# Mutating a minibinder against a phage coil containing protein

The target was a coil containing protein from an unclassified Caudoviricetes phage: MKHKHYDMIVAKAENMELVVFYKLPCEEWWQSESESTTLPDEDDIEYFLCLPKHKKAVLNTLNGGESQVASISSGWLSANCGDPVEWGGEWWYMNPNGESRIKPKKEKRWVVVNPTGNSVNVNLMKTTPDISEYPEGCQAVEIEVEV

The starting design was a helical minibinder: GVSFREVKETGMEIAREVRENGEEAIDSPKVKELIEKLGRLMAEFKRETGDLERVEFVMAHAESEANSPRLLAELQEAFRRAQ

In silico complex, binder last:
């Protein structure tokens, strides 16, 4: 009969550098284990493992945040498919070739451009500019920025 | 119906075979059968759930794990054929 966490115990024993996350039965949030030698072996505790490079993205995902995984062909994909409810030893958080991140926030800004396409405002604006306050021929253009 | 776990596990098996044995493994009967199976699983999963994003994630992960753009192309074609 195998231990409840057999696969994770074996994975940690095979690579002691793996990050161990845990969630106590009475708690809402996942935490990372501070001691590198601790095995995920308590029956009543939920555990999750990942390579160190994915630590921030995995913790964010476990706690309900949005994280992303890089794709050569598609840019950044949502880590939603990394369903943290059940750990598997061959998914994105165990992939040494992969890259992951917490999803950046995107916000809308406005720039005012002259007829030749050059910006005329010093700072990006959070609200639609009053174009009447600018030289004739200017127009407001909405852009997205990462914040 | 088809569970996401089945889609995911099939994709991981293909990626492991290609990673361990090289891209020419894609031409083997075993991997060809798995690719066709995954195409059917992805199509059924997408039909039942509407979740194209998870299907795309499985394919992208297989490409990354196997370090094989060719594998991605094969999976995309298998998915297209099964739809």
């Amino acid at each position: 009969m195998k231990h409840k966490h057999y696969d994770m115990i074996v994975a940690k024993a095979e690579n002691m550098e793996l990050v161990v996350f845990y969630k106590l039965p009475c708690e809402e949030w996942w935490q990372s284990e501070s001691e590198s030698t601790t095995l995920p072996d308590e029956d009543d505790i939920e555990y999750f493992l990942c390579l160190p490079k994915h630590k921030k993205a995995v913790l964010n995902t476990l706690n309900g945040g949005e994280s992303q995984v890089a794709s050569i062909s598609s840019g950044w994909l949502s880590a939603n498919c990394g369903d943290p409810v059940e750990w598997g030893g061959e998914w994105w958080y165990m992939n040494p070739n992969g890259e992951s991140r917490i999803k950046p926030k995107k916000e809308k800004r406005w720039v005012v451009v002259n007829p030749t396409g050059n910006s005329v405002n010093v700072n990006l604006m959070k609200t639609t500019p009053d174009i009447s306050e600018y030289p004739e021929g200017c127009q407001a253009v909405e852009i997205e920025v990462e914040v | 119906g088809v569970s996401f776990r089945e889609v995911k596990e099939t994709g991981m098996e293909i990626a492991r075979e290609v990673r361990e044995n090289g891209e020419e493994a894609i031409d083997s009967p075993k991997v060809k059968e798995l690719i066709e199976k995954l195409g059917r699983l992805m199509a059924e999963f997408k039909r039942e759930t509407g979740d194209l994003e998870r299907v795309e994630f499985v394919m992208a992960h297989a490409e990354s794990e196997a370090n094989s753009p060719r594998l991605l192309a094969e999976l995309q074609e298998a998915f297209r054929r099964a739809q």

The site comprised target strand residues V69, A70, L77 and S78, helical W92 and M94, and loops including I72, C81, E90, W91 and N95. The binder faced it with helices 1 and 4.

All structures and binding effects here were computed, and none was tested experimentally. Each binder mutant was compared with the parent sequence, meaning the best design up to that point.

## K8Y, R54K and H61Q

K8, in helix 1, lay against target W91. In helix 4, R54 touched target C81, and H61 touched target W91 and W92. Under K8Y, R54K and H61Q, predicted affinity fell sharply. No reliable binding arrangement emerged, and no single mutation could be blamed.

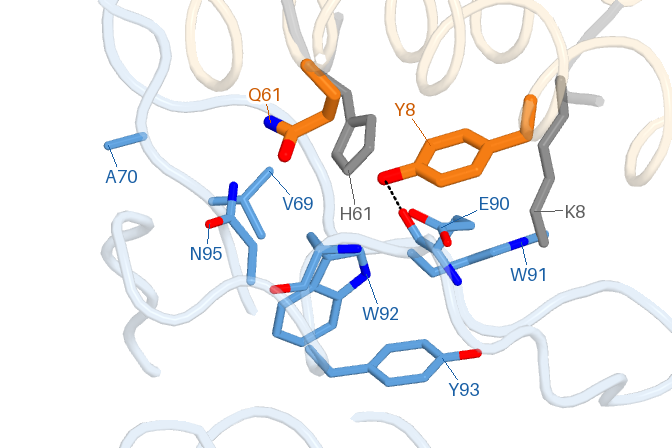
H61Q and K8Y near target E90, W91 and W92, with old side chains gray, new ones orange and target residues blue. These views use one predicted model apiece and draw its polar contacts as dashes; the text goes by what most predictions agree on, which may be fewer bonds.

## R54A

This mutation alone shortened the side chain resting on target C81. What happened to modeled binding was that it weakened. Alanine made no lasting contact, and binder F57 also lost C81, although binder E53 gained a hydrogen bond to target S78. Reaching C81 probably required a long side chain.

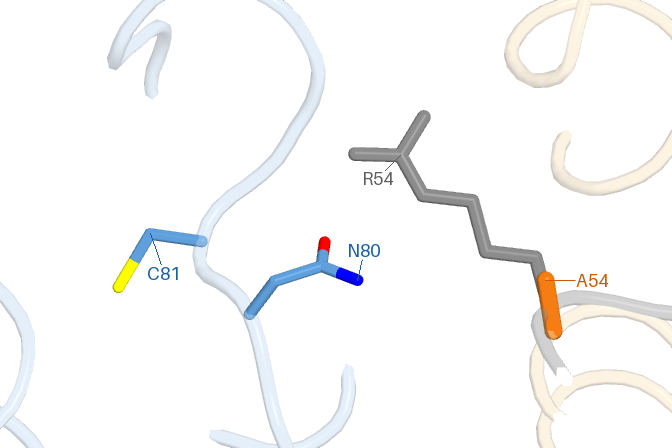
R54A near target N80 and C81.

## K8L, V58W and H61M

K8 and H61 packed against target W91, which V58 only grazed. Carrying these three hydrophobic replacements, the design was predicted to bind far more weakly than the parent. The complex could not be modeled confidently. Tryptophan may have crowded the interface, but its effect was not isolated.

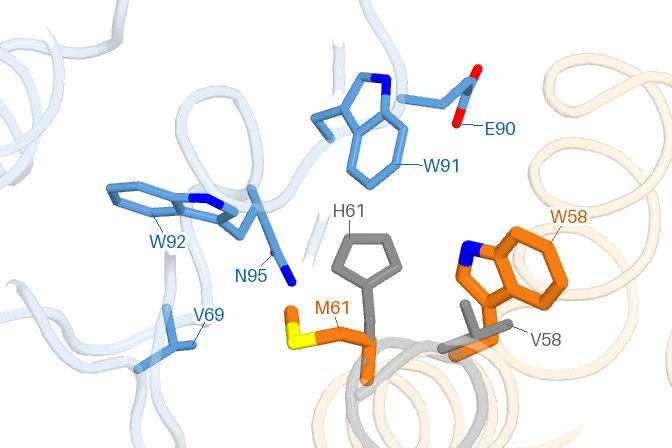
H61M and V58W near target W91 and W92.

## F57Y

F57, in helix 4, nestled among target V69, L77, S78, C81, W91 and W92. The computed consequence of F57Y was much poorer binding, with no dependable pose. Tyrosine adds only a hydroxyl, so this largely nonpolar pocket probably lacked room or a hydrogen-bond partner for it.

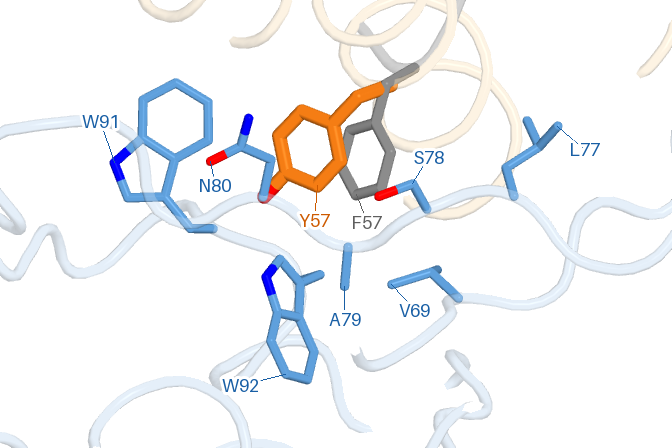
F57Y near target V69, L77, W91 and W92.

## H61Q, E63V and P69R

H61 touched target W91 and W92, E63 touched target I72, and P69, in helix 5, had no regular contact. Predicted binding after these mutations was better, and this mutant became the parent sequence. Q61 kept both tryptophan contacts, while binder V63 and R69 merely brushed I72. These contacts did not explain the gain.

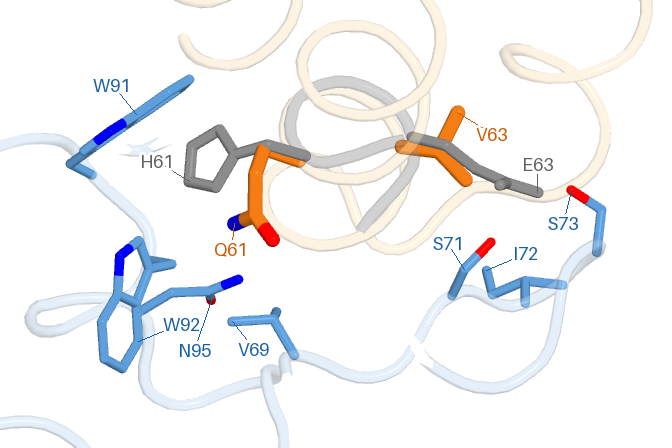
H61Q and E63V near target I72, W91 and W92.

## E53D, E56R and E65R

Along helix 4, E53 packed against target C81, E56 skimmed target L77, and E65 skimmed target N95 and N97. Under these mutations, expected affinity went down. Yet D53 and R56 kept the old contacts, R65 reached target E90 and N95 and hydrogen-bonded to the M94 backbone, and binder R54 bonded to the C81 backbone. The loss had no evident structural cause.

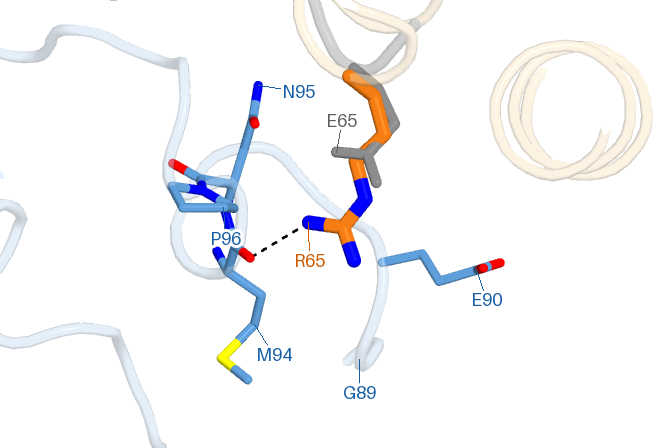
E65R near target E90, M94 and N95.

## R16H

R16, in helix 1, formed a salt bridge with target E90. With R16H, modeled binding declined. Histidine hardly reached E90; being shorter and mostly uncharged, it was probably a poor partner for the carboxylate.

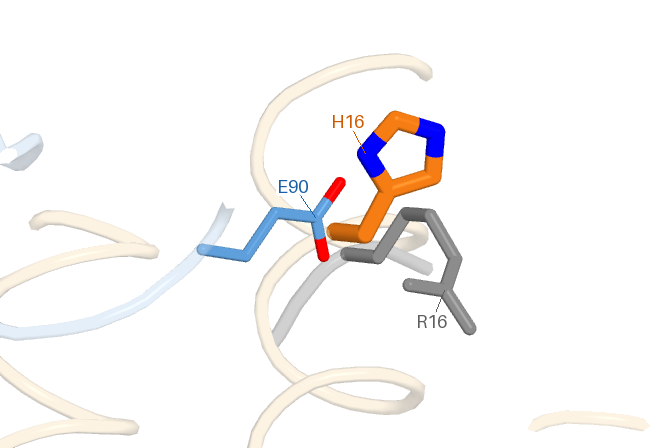
R16H near target E90.

## E65W

E65 made only glancing contact with target N95 and N97. Carrying E65W, the design was a stronger predicted binder and became the parent. The indole packed against target E90, M94 and N95. Binder Q61 gained a hydrogen bond to N95, and binder E53 engaged target L77 and the S78 backbone. The broad ring probably covered underused surface while removing a negative charge near E90.

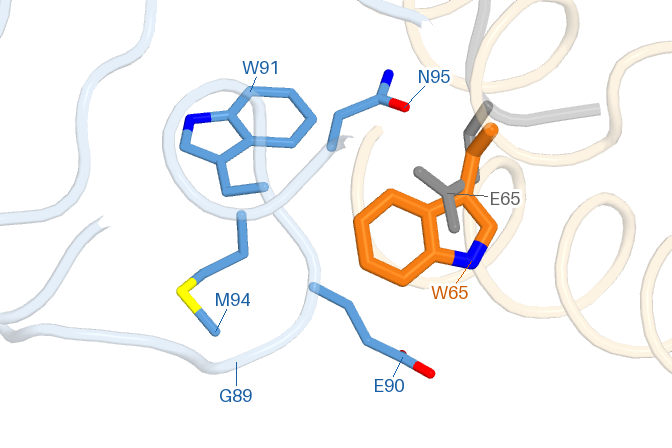
E65W near target E90, M94 and N95.

## F57H and A60R

F57 occupied its hydrophobic pocket, while A60 lightly touched target A70, S71 and I72. The computed effect of F57H and A60R was a large loss of binding. H57 retained only target V69 and W91. R60 hydrogen-bonded to target S74 and touched L77, but contacts elsewhere disappeared. A smaller, polar ring probably suited the pocket badly, though arginine's bulk may have contributed.

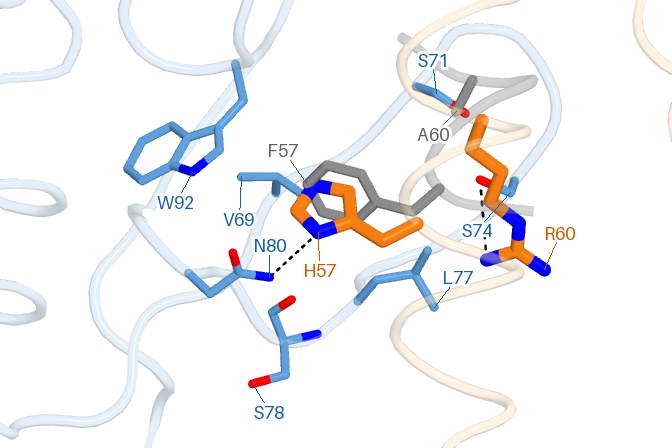
F57H and A60R near target V69, S74 and L77.

## K8Y and E9D

K8 rested on target W91, and neighboring E9 had no persistent contact. Predicted binding after K8Y and E9D exceeded the parent's, and both were carried forward. Y8 kept W91 and hydrogen-bonded to the target E90 backbone, as did binder W65. Binder R19 gained a salt bridge to E90, while F57 lost target L77 and W92.

D9 stayed off the target, making tyrosine the likelier contributor, though it was not tested alone. K8Y had also been in the poorly performing first mutant, so context evidently mattered.

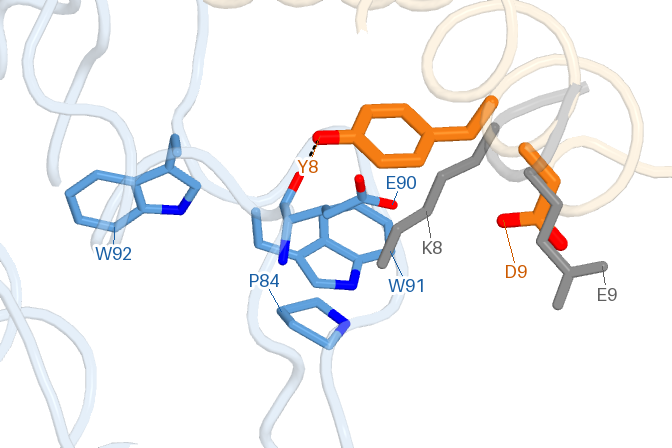
K8Y and E9D near target E90 and W91.

## W65V

W65 packed against target E90, M94, N95 and P96 and bonded to the E90 backbone. Under W65V, predicted affinity dropped steeply. Valine retained only N95, and binder R19 lost its salt bridge. Hydrophobicity alone seemed insufficient without the indole's breadth and hydrogen-bond donor.

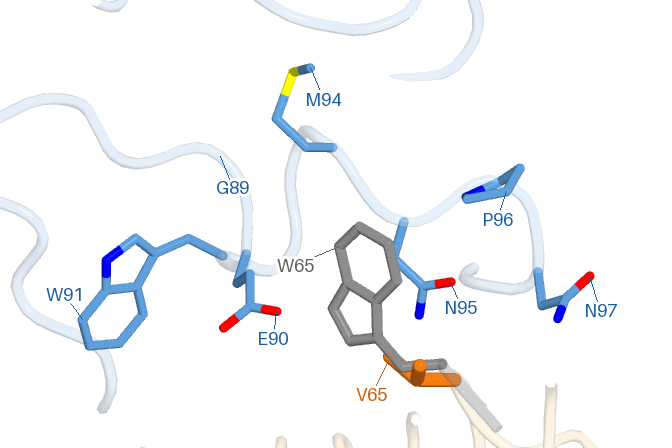
W65V near target E90, M94, N95 and P96.

## F4V

F4, in helix 1, covered target C81, G82 and W91. With F4V, modeled binding went down. Valine only grazed target C81, G82 and D83, and was probably too short to span the gap to W91.

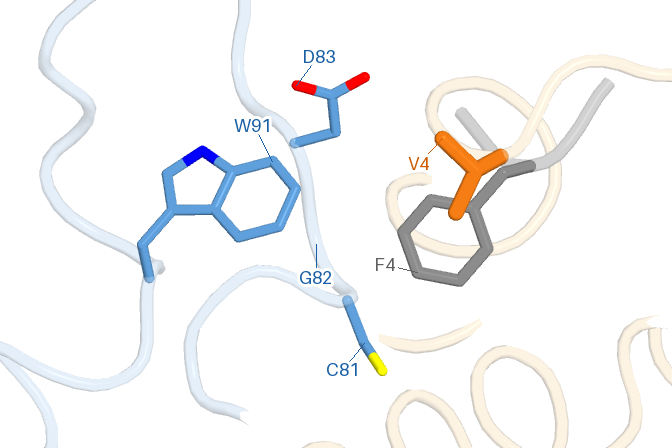
F4V near target C81, G82 and W91.

## E56K, V63E and R81K

E56 touched target L77, while binder V63 and R81 (helix 5) had no stable contacts. Carrying these mutations, the design was expected to bind about as well as the parent, which was retained. K56 kept L77, consistent with packing that depended little on charge. E63 and binder R69 gained target I72, perhaps offsetting losses at target C81, E90 and N97.

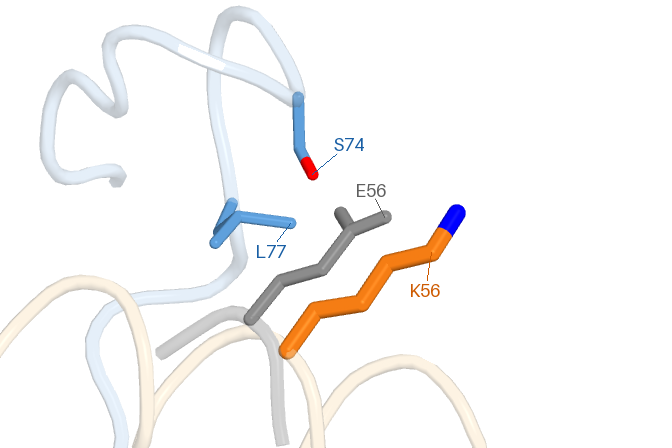
E56K near target S74 and L77.

## Y8S, A60R and S64A

Y8 engaged target E90 and W91, A60 touched target S71, and S64 hydrogen-bonded to target N95 and N97. The computed consequence of these mutations was far weaker binding, without a credible pose. Losing a ring, adding bulk at a close approach or removing serine's hydroxyl could each have been responsible.

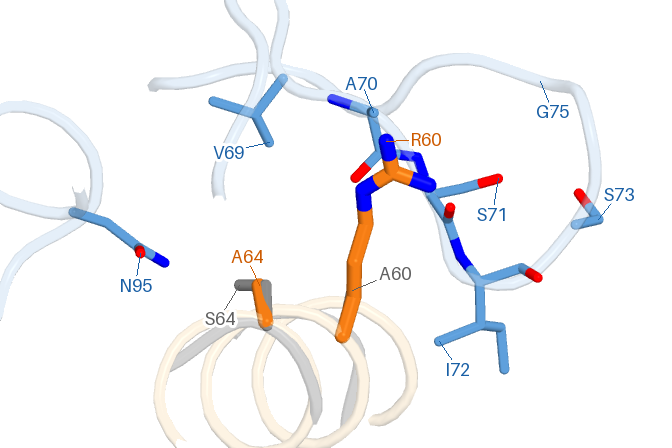
A60R and S64A, overlaid on the parent's pose, near target S71, I72 and N95.

## E24A and R54K

E24, in helix 2, had no regular contact, while R54 packed against target C81 and bonded to its backbone. Predicted binding after E24A and R54K was on par with the parent's, so neither was adopted. Lysine lost the hydrogen bond but kept the packing. Together with R54A, this suggested that a long, basic side chain sufficed.

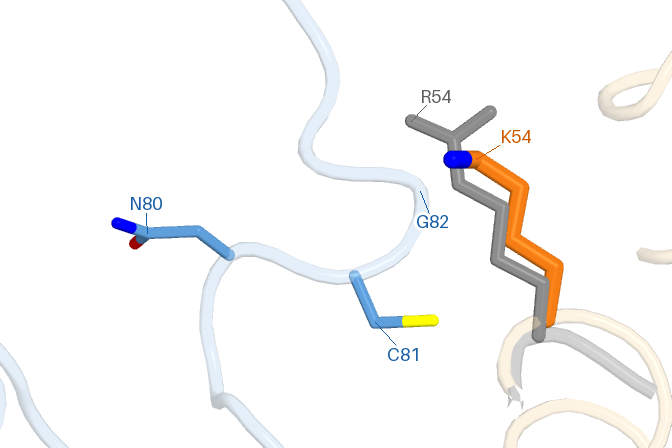
R54K near target C81 and G82.

## F4Q and M12K

F4 covered target C81, G82 and W91, and M12, also in helix 1, touched target E90. Under F4Q and M12K, expected affinity plunged. Q4 left the target, and although K12 touched E90 and W91, binder Y8, R16 and R19 all lost interactions with E90. Losing the phenyl ring probably hurt, as with F4V, but lysine's share was unresolved.

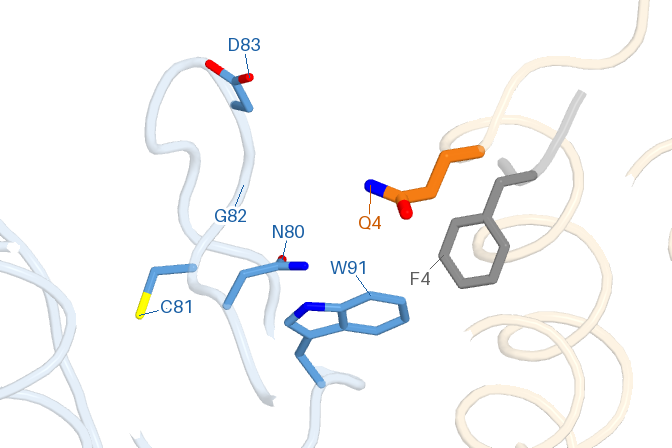
F4Q near target C81, G82 and W91.

## What the target wants from a binder

The best design carried K8Y, E9D, H61Q, E63V, E65W and P69R, and was predicted to bind far better than the start, with a confidently modeled interface: GVSFREVYDTGMEIAREVRENGEEAIDSPKVKELIEKLGRLMAEFKRETGDLERVEFVMAQAVSWANSRRLLAELQEAFRRAQ

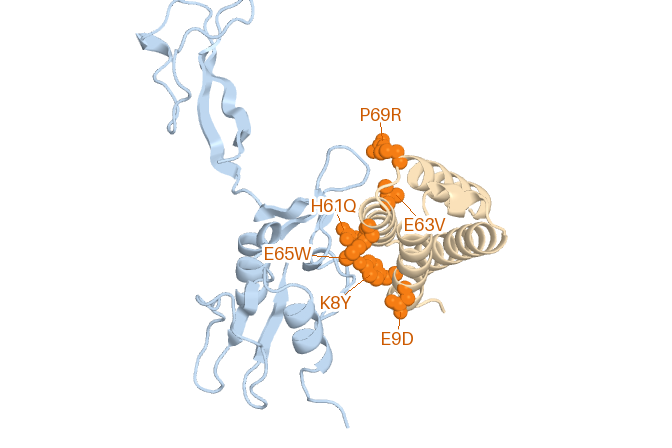
The final complex, with the target pale blue, the binder pale orange and side chains differing from the start as orange spheres.

The predictions favored aromatic side chains at four binder positions: F57 in the pocket by target V69, C81 and W91; F4 across C81, G82 and W91; W65 over E90 and M94 to P96; and, less directly tested, Y8 against W91 and the E90 backbone.

Around these, they favored arginine at binder position 16 to pair with target E90, joined by binder R19, and arginine or lysine at 54 against target C81. Binder Q61 and S64 supplied hydrogen bonds to target N95, although neither was tested alone.

The models argued against a polar ring at binder position 57, small side chains at 4, 54 or 65, and histidine at 16. Arginine at 60 also appeared unfavorable, though it was only ever tried alongside other mutations.